# Designing a minibinder against CbpM

Our target is the chaperone modulatory protein CbpM, from Betaproteobacteria.

Target sequence: MRTPNQRHSHEEWEHTTEEVDLKIVQLAVMCNIRLLEPGVINRVLDNDTSLCHSDHQGAFEQLRGMVFLHYEIQKRLAGELGAADAAEVVARVRQHLLVRVGTQLGTPR

Starting binder: MEELRRELIRRFLRRARRRGIDPRLARRIARRTWREAERIFFADNPGEPLSPRELERIRIFFMSLAFLWVRRHAQQRAALR

Predicted starting complex, target first:
């Protein structure tokens, strides 16, 4: 028998990632944060509140949470596919996020 | 990490109650969310102590995922009407 987590994981987590990515775009727009600029995603993860006006700090906290979710979900999915090492996984996860965010904002793929 | 589990579940349930979320649903979500956090953060190194930074990441992961599932459940109910 398959474990309940594996039946749940690929389809559920792909859907969950779609929800997470849409929320990331909404929150980045609210905070006026350009996630596609180099280094900005890392600054969000590192809780650099200077990226965001003080009136939007609640939205910034949610944005940081959603970016963490995207990373943890995608690292889990990559591990289930037998990804080789942590650095490769993180780079692929970052690229996946940049593509999804770029698509939603109308920038190149 | 039974103490961390209890802390996160209590915090989520308190916030869910303030938002009027059905207590049975909130408990189900909390248990599921902890199961996923446990798999992600403790699967390879059970019992290894976590840094304060890693504990912060687990707390953010837990609360964000739990409320994401709350929102999904609410959307599914609206679609069924």
């Amino acid at each position: 028998m398959r474990t309940p987590n594996q039946r749940h994981s690929h389809e559920e987590w792909e859907h969950t990632t779609e929800e997470v990515d849409l929320k990331i775009v909404q929150l980045a727009v609210m905070c006026n944060i350009r996630l596609l600029e180099p280094g900005v995603i890392n600054r969000v993860l590192d809780n650099d509140t200077s990226l965001c006006h003080s009136d939007h700090q609640g939205a910034f906290e949610q944005l940081r949470g959603m970016v963490f979710l995207h990373y943890e979900i995608q690292k889990r999915l990559a591990g289930e596919l037998g990804a080789a090492d942590a650095a490769e996984v993180v780079a692929r996860v970052r690229q996946h996020l940049l593509v999804r965010v770029g698509t939603q904002l109308g920038t190149p793929r | 990490m039974e103490e961390l589990r209890r802390e996160l579940i209590r915090r989520f349930l308190r916030r869910a109650r303030r938002r009027g979320i059905d207590p049975r649903l909130a408990r189900r979500i909390a248990r599921r969310t902890w199961r996923e956090a446990e798999r992600i953060f403790f699967a390879d190194n059970p019992g290894e102590p976590l840094s304060p930074r890693e504990l912060e990441r687990i707390r953010i992961f837990f609360m964000s995922l739990a409320f994401l599932w709350v929102r999904r459940h609410a959307q599914q109910r609206a679609a069924l009407r």

Every structure and binding effect here comes from computation, not from measurement.

## Step 1: p.Ile60Trp

We begin in the binder's third helix, where Ile60 rests against the target's Phe68. Relative to the starting design, p.Ile60Trp is predicted to bind far worse. The variant finds no convincing placement on the target, so we cannot read its contacts. A reasonable guess is that tryptophan's double ring needs more room than this site offers.

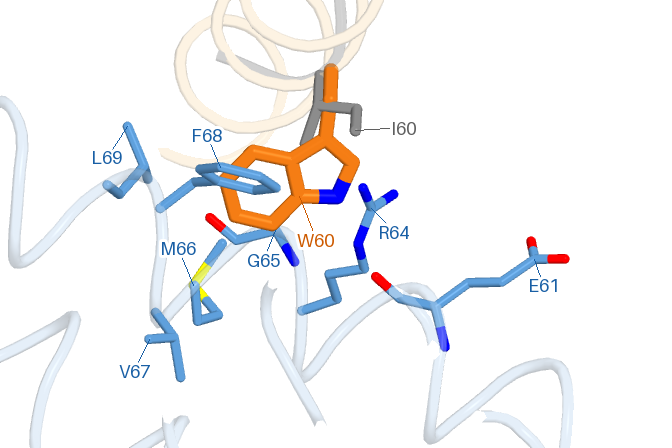
The p.Ile60Trp variant laid onto the earlier pose near target Arg64, Gly65 and Phe68, with the old side chain gray, the new one orange and target residues blue. Each close-up shows one of several predicted models, with close polar atoms joined by dashes; a bond that most other predictions lack is treated as absent in the text.

## Step 2: p.Phe61Lys

Next door, the binder's Phe61 lies against target Leu69 and Glu72. If p.Phe61Lys is engineered into this binder, the target is expected to find it a looser partner. The binding geometry becomes uncertain. You might imagine lysine pairing with Glu72, but any such attraction apparently fails to replace a broad, nonpolar ring beside Leu69.

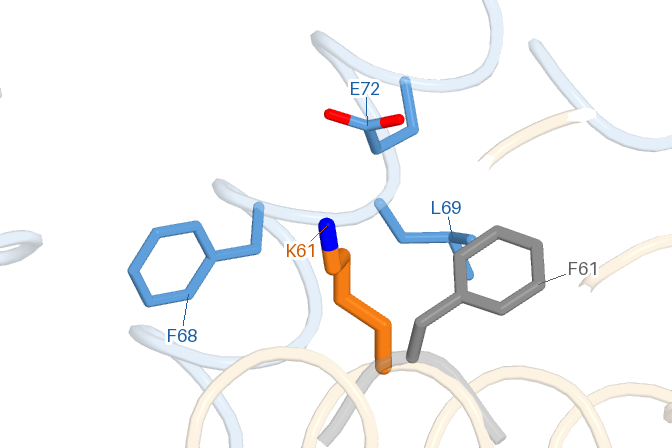
A close-up of p.Phe61Lys with target Phe68, Leu69 and Glu72.

## Step 3: p.Arg32Lys + p.Phe41Leu

Now we move to the binder's second helix. Arg32 forms a salt bridge with target Glu12, and Phe41 leans on target Glu72. Here is the computed call for this pair: binding is about flat, and we keep the starting design. Lys32 preserves the charge and the bridge, while Leu41 holds no lasting contact. The ring at 41 therefore seems dispensable, at least in this combination.

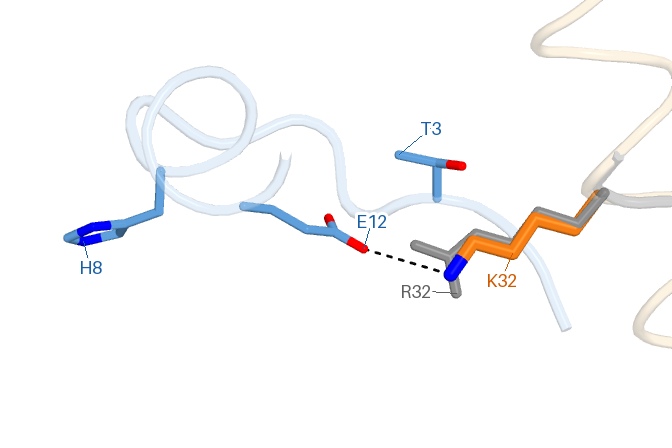
The p.Arg32Lys mutation with target Thr3, His8 and Glu12.

## Step 4: p.Arg39His

Also in the second helix, Arg39 sits close to the target's Arg76, positive beside positive. The p.Arg39His variant is modelled as roughly as good a binder as the best design so far, and we leave it aside. His39 only grazes Arg76. Removing a like charge sounds helpful, but perhaps these flexible side chains were paying little penalty for their proximity.

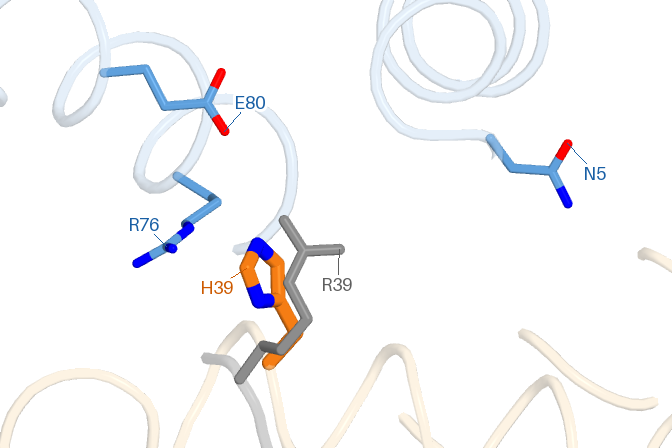
The p.Arg39His mutation with target Asn5, Arg76 and Glu80.

## Step 5: p.Phe61Gln + p.Arg72Lys

We return to Phe61, against target Leu69 and Glu72, and also change Arg72 in the same helix. That arginine makes salt bridges with target Glu12 and Glu19 and a hydrogen bond to Thr16. Introducing both mutations sharply lowers the predicted affinity. No reliable complex emerges. Glutamine gives up nonpolar surface, and lysine lacks arginine's fan of hydrogen-bond donors; either could be responsible.

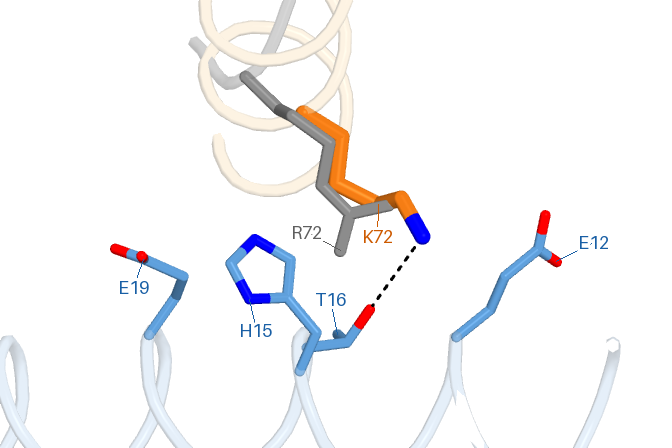
The p.Arg72Lys mutation with target Glu12, His15, Thr16 and Glu19.

## Step 6: p.Ser64Leu

Ser64, in the binder's third helix, just brushes target Gly65, Met66 and Leu69. Relative to the best design so far, p.Ser64Leu is predicted to bind much worse. We get no trustworthy arrangement of the two chains. Light contact need not mean spare room: glycine lets a neighboring helix come very close, and leucine may hold the two apart.

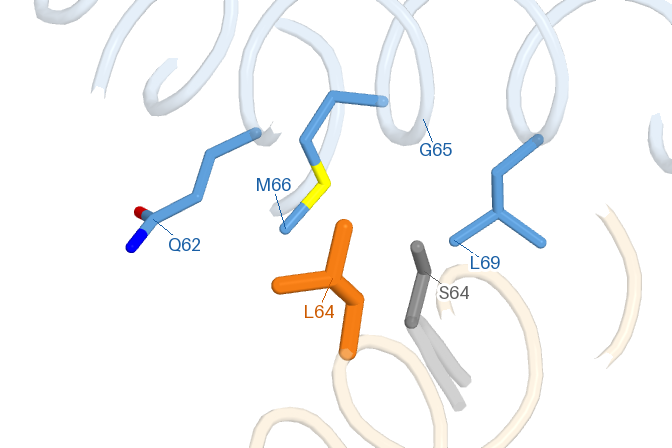
The p.Ser64Leu mutation with target Gln62, Gly65, Met66 and Leu69.

## Step 7: p.Arg57Phe

Earlier in that helix, Arg57 lies against the target's Phe68. With p.Arg57Phe in the binder, the target is expected to find it a far looser partner. The model cannot settle on how it docks. Pairing two aromatic rings looks attractive, but arginine offers reach, flexibility and charge, and a rigid ring may be a poor substitute here.

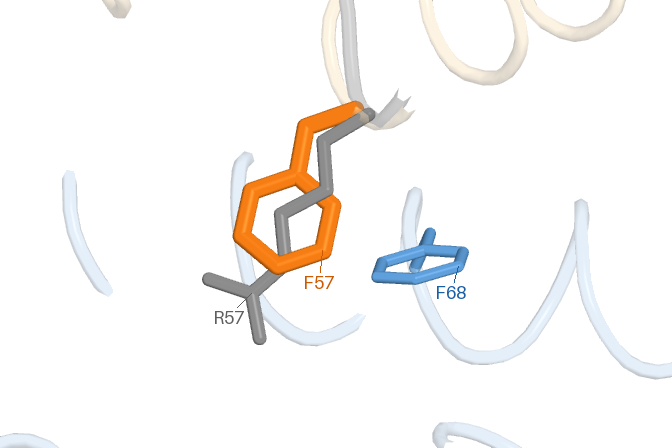
The p.Arg57Phe variant laid onto the earlier pose beside target Phe68.

## Step 8: p.Phe41Glu + p.Arg72Tyr

The binder's Phe41 touches target Glu72, while its Arg72 links target Glu12, Thr16 and Glu19. The computed call for this pair is that binding is steeply down. The variant has no dependable pose. Glu41 could bring a negative charge toward another glutamate, and Tyr72 cannot form salt bridges. Both are plausible costs, and this step does not separate them.

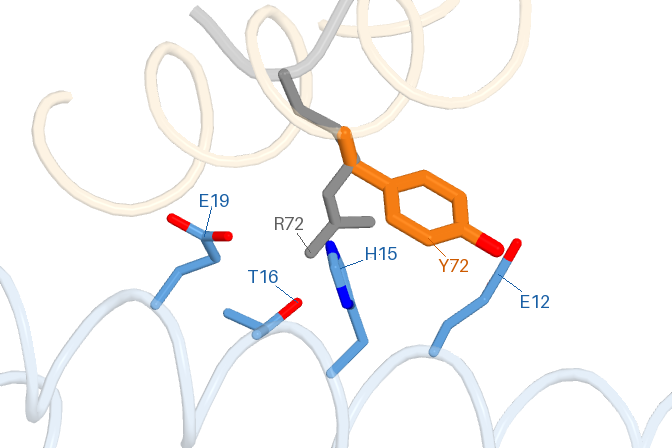
The p.Arg72Tyr mutation with target Glu12, His15, Thr16 and Glu19.

## Step 9: p.Trp69Gln

Trp69, in the binder's third helix, meets the target's Trp13. The p.Trp69Gln variant is modelled as a worse binder than the best design so far. Gln69 makes no persistent contact with the target. The likely lesson is that a smaller, polar side chain leaves Trp13 without the cover that a large ring provides.

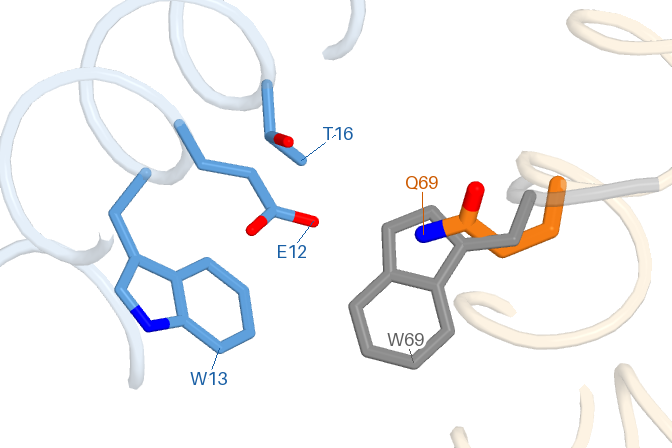
The p.Trp69Gln mutation with target Glu12, Trp13 and Thr16.

## Step 10: p.Leu68Val + p.Arg71Glu

Both of these third-helix residues make only glancing contact: Leu68 with target Thr16, Glu19, Val20 and Leu69, and Arg71 with target Lys23 and Met66. Introducing the pair raises the predicted affinity, and we carry both mutations forward.

Val68 now nestles against target Glu19 and Met66, while Glu71 only skims Lys23. Elsewhere, the binder's Phe41 and Phe61 both pick up target Phe68. A shorter residue at 68 may let the helix seat more closely, and glutamate removes a positive charge near a lysine. We cannot say which matters more.

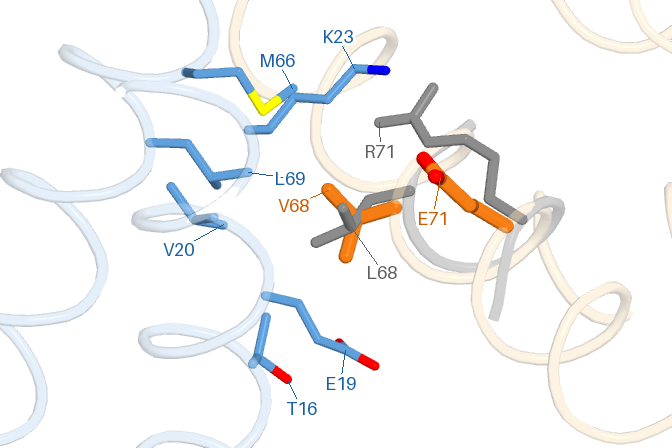
The p.Leu68Val + p.Arg71Glu mutations with target Thr16, Glu19, Val20, Lys23, Met66 and Leu69.

## Step 11: p.Phe61Tyr + p.Arg72Gln

In our updated binder, Phe61 touches target Phe68, Leu69 and Glu72, and Arg72 still engages Glu12, Thr16 and Glu19. Relative to the best design so far, this pair is predicted to bind far worse. Its position on the target is unresolved. Tyrosine adds a hydroxyl in largely nonpolar surroundings, and glutamine removes the charge between the glutamates, so again we have two suspects.

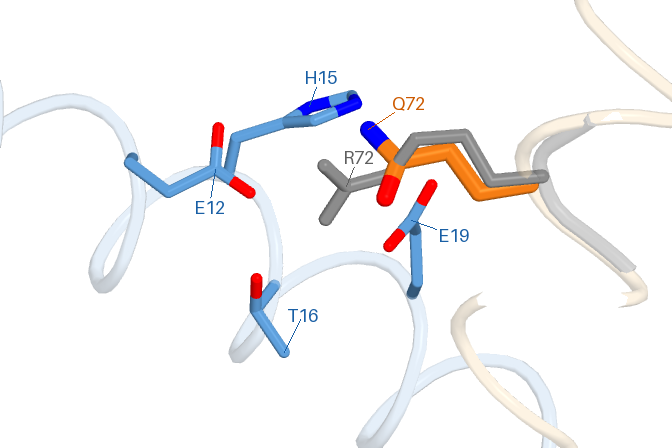
The p.Arg72Gln variant laid onto the earlier pose near target Glu12, His15, Thr16 and Glu19.

## Step 12: p.Leu65Ile

Leu65, midway along the binder's third helix, sits against target Trp13 and Leu69. If we engineer in p.Leu65Ile, the target is expected to find a looser partner. Ile65 keeps the same neighbors, although the binder's Phe41 loses touch with target Glu72. The contacts explain little here; branching closer to the backbone may subtly disturb the fit.

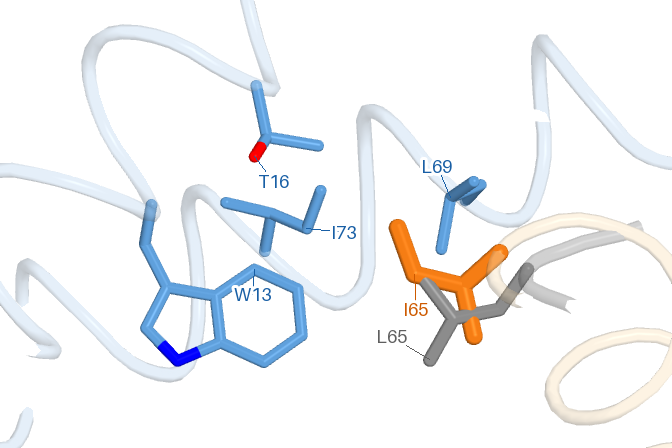
The p.Leu65Ile mutation with target Trp13, Thr16, Leu69 and Ile73.

## Step 13: p.Glu36Tyr + p.Leu65Tyr

Glu36, in the second helix, lies against target Trp13 and in this design forms a salt bridge with target Arg76. Leu65 touches target Trp13 and Leu69. The computed call is that binding is far down. No credible docking remains. Tyr36 cannot keep the bridge, and Tyr65 may crowd a site that already seems particular about shape, but neither is tested alone.

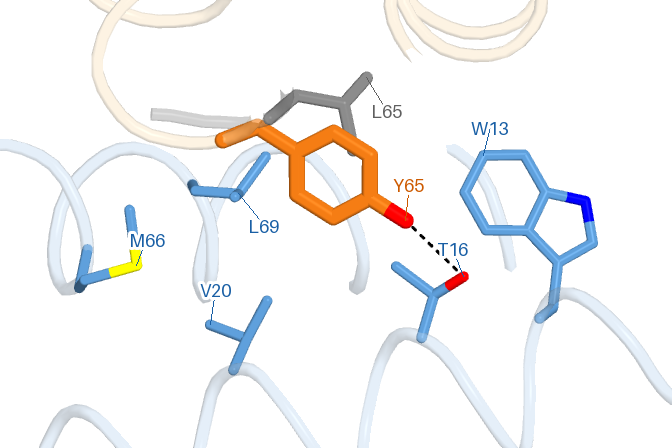
The p.Leu65Tyr mutation with target Trp13, Thr16, Val20, Met66 and Leu69.

## Step 14: p.Arg39Glu + p.Ser64Pro

The binder's Arg39 is still near target Arg76, and Ser64 now sits snugly against target Gly65. This variant is modelled as a much worse binder than the best design so far.

The binder shifts on the target. Glu39 meets target Arg7, His8 and Trp13, hydrogen bonds to the backbone of His8, and uses its own backbone to bond to Arg76. Pro64 touches target Gln62 and Met66. Among other rearrangements, the binder's Arg32 loses its bridge to Glu12. Proline tends to disrupt helices and could drive this shift, though the charge reversal may contribute. Notice that new contacts need not add up to a better interface.

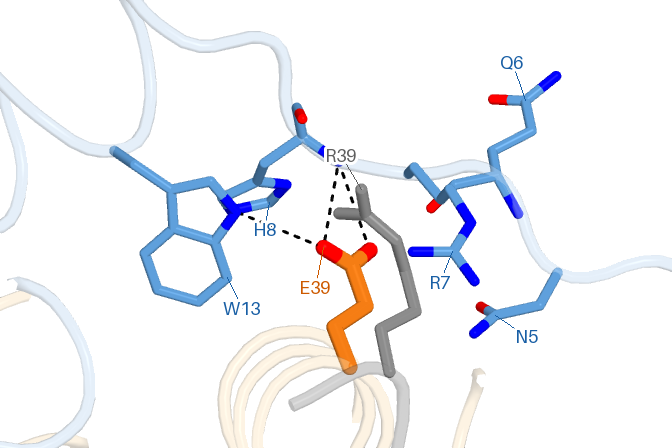
The p.Arg39Glu mutation, with the old binder laid onto the new pose, near target Asn5, Arg7, His8 and Trp13.

## Step 15: p.Arg32Met

Back in the second helix, Arg32 pairs with target Glu12. Introducing p.Arg32Met leaves the predicted affinity about where it was, and we do not adopt it. Met32 merely brushes target His8, so the bridge is gone; the binder's Phe41 also lets go of Glu72, and Phe61 of Phe68. Since both lysine and methionine are tolerated, this bridge probably contributes little.

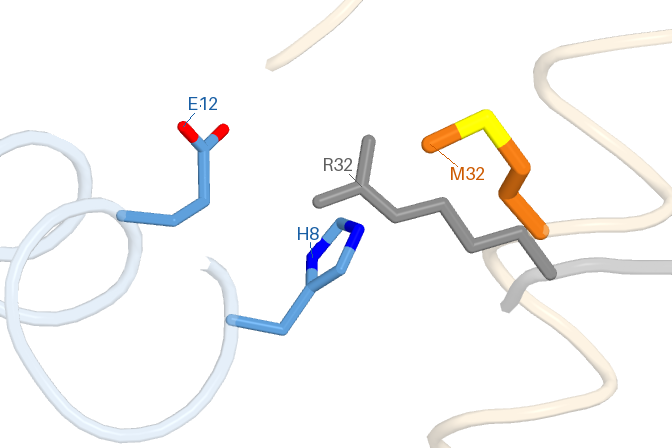
The p.Arg32Met mutation with target His8 and Glu12.

## Step 16: p.Arg57Tyr

In the current design, Arg57 lies against target Phe68 and forms a salt bridge with Glu72, though it is also near the positive Lys75. Relative to the best design so far, p.Arg57Tyr is predicted to bind worse. Tyr57 keeps the Phe68 contact but loses the bridge. Together with the phenylalanine result, this suggests that a ring alone cannot replace arginine's charge and reach.

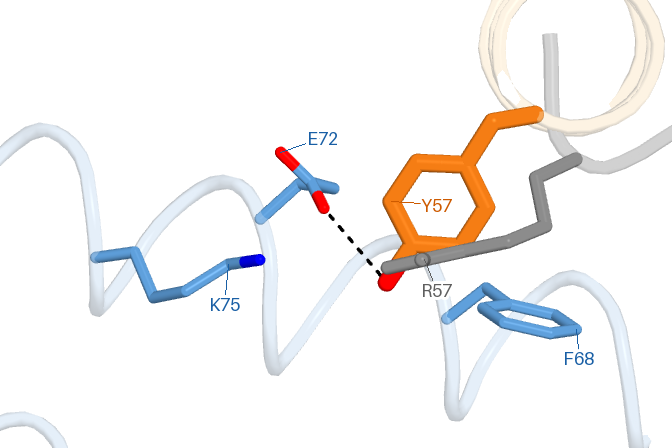
The p.Arg57Tyr mutation with target Phe68, Glu72 and Lys75.

## Step 17: p.Arg72His

Here we change only the binder's Arg72, with its bridges to target Glu12 and Glu19 and its hydrogen bond to Thr16. With p.Arg72His, the target is expected to find a far looser partner. The complex is no longer well defined. Histidine is shorter and mostly uncharged, so it probably cannot span those glutamates. Losing this arginine is costly by itself, which may help explain the earlier pairs that replaced it.

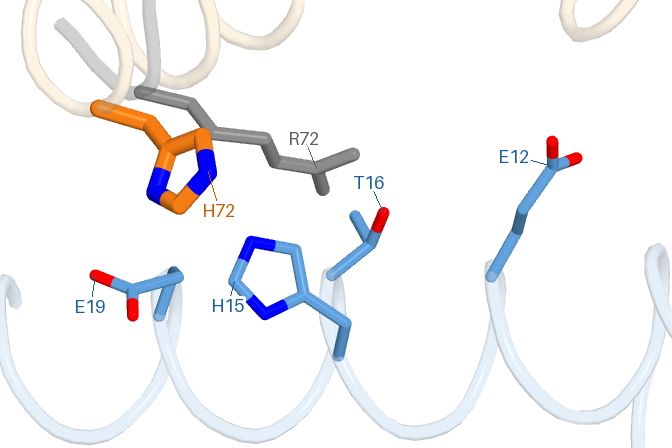
The p.Arg72His mutation with target Glu12, His15, Thr16 and Glu19.

## Step 18: p.Ile40Phe

Ile40, in the binder's second helix, rests on target Arg76. Here is the computed call for p.Ile40Phe: binding is up, and the mutation joins the best design so far.

Phe40 keeps Arg76 and reaches target Trp13 and Ile73 as well, apparently filling nonpolar space that isoleucine left open. The binder's Ser64 gains a hydrogen bond to the backbone of target Gly65 and a contact with Leu69. There are losses too: Phe41 and Phe61 leave target Phe68, and Val68 leaves Glu19.

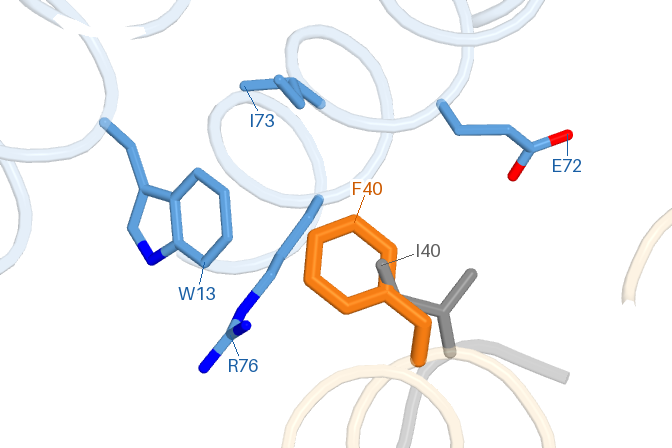
The p.Ile40Phe mutation with target Trp13, Glu72, Ile73 and Arg76.

## Step 19: p.Phe42Leu + p.Gln75Arg

Neither Phe42, in the binder's second helix, nor Gln75, in its third, holds a regular contact with the target. The double variant is modelled as a better binder than the best design so far, and we keep both mutations.

Leu42 stays out of the interface, while Arg75 lies along target Glu19 and forms a salt bridge with it. The binder's Arg72 also settles against Glu19, and Glu71 now bridges to target Lys23. These charge pairs are the likeliest explanation, though we cannot exclude an indirect effect of Leu42.

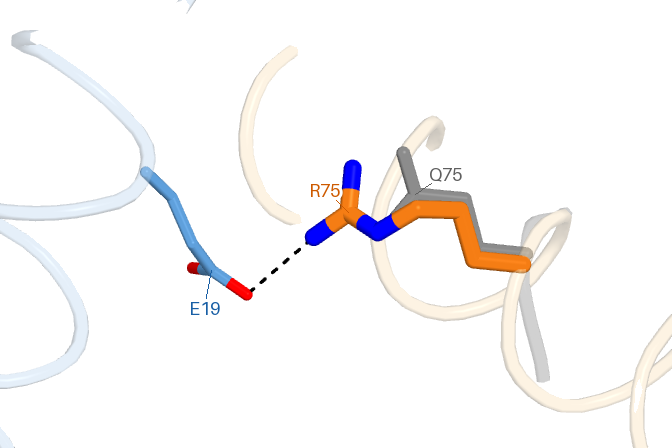
The p.Gln75Arg mutation beside target Glu19.

## What the predictions favor against CbpM

The best design overall carries p.Ile40Phe + p.Phe42Leu + p.Leu68Val + p.Arg71Glu + p.Gln75Arg. It is predicted to bind far better than the start, with a confidently modelled interface.

Final binder: MEELRRELIRRFLRRARRRGIDPRLARRIARRTWREAERFFLADNPGEPLSPRELERIRIFFMSLAFVWVERHARQRAALR

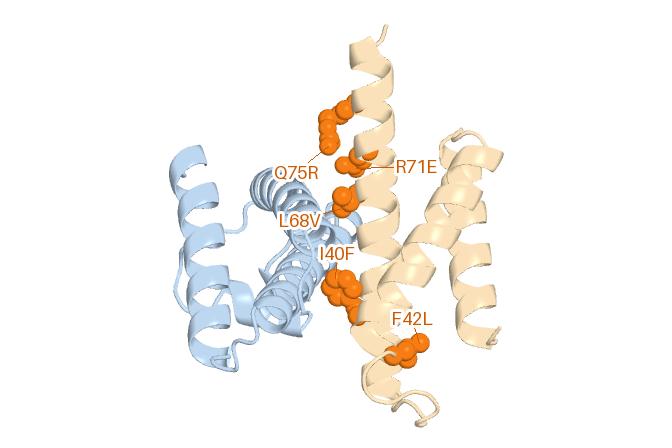
The whole final complex, with the target pale blue, the binder pale orange and the side chains that differ from the start as orange spheres.

So what does this target want? First, the predictions favor well-fitted nonpolar side chains over its Trp13, Phe68, Leu69 and Ile73. On the binder, that means aromatic rings at 40, 61 and 69, isoleucine at 60 and leucine at 65. Position 64 appears to need something small, like serine, against target Gly65. Valine at 68, beside target Met66, is favored in combination with glutamate at 71.

Second, they favor matched charges around that patch. The binder's Arg72, spanning target Glu12, Thr16 and Glu19, has the strongest support, and Arg57 suits target Phe68 and Glu72. Arg75 facing Glu19 and Glu71 facing Lys23 extend the pattern, although each arrives with a second mutation. Binder positions 32, 39 and 41 tolerate some change.

Finally, the predictions argue against extra bulk at 60 or 64, rings at 57, lysine at 61, glutamine at 69, isoleucine at 65 and giving up Arg72. Proline within the third helix is also suspect. Added size is favored where there appears to be space to fill, as at 40, while the close fit along the third helix is best preserved.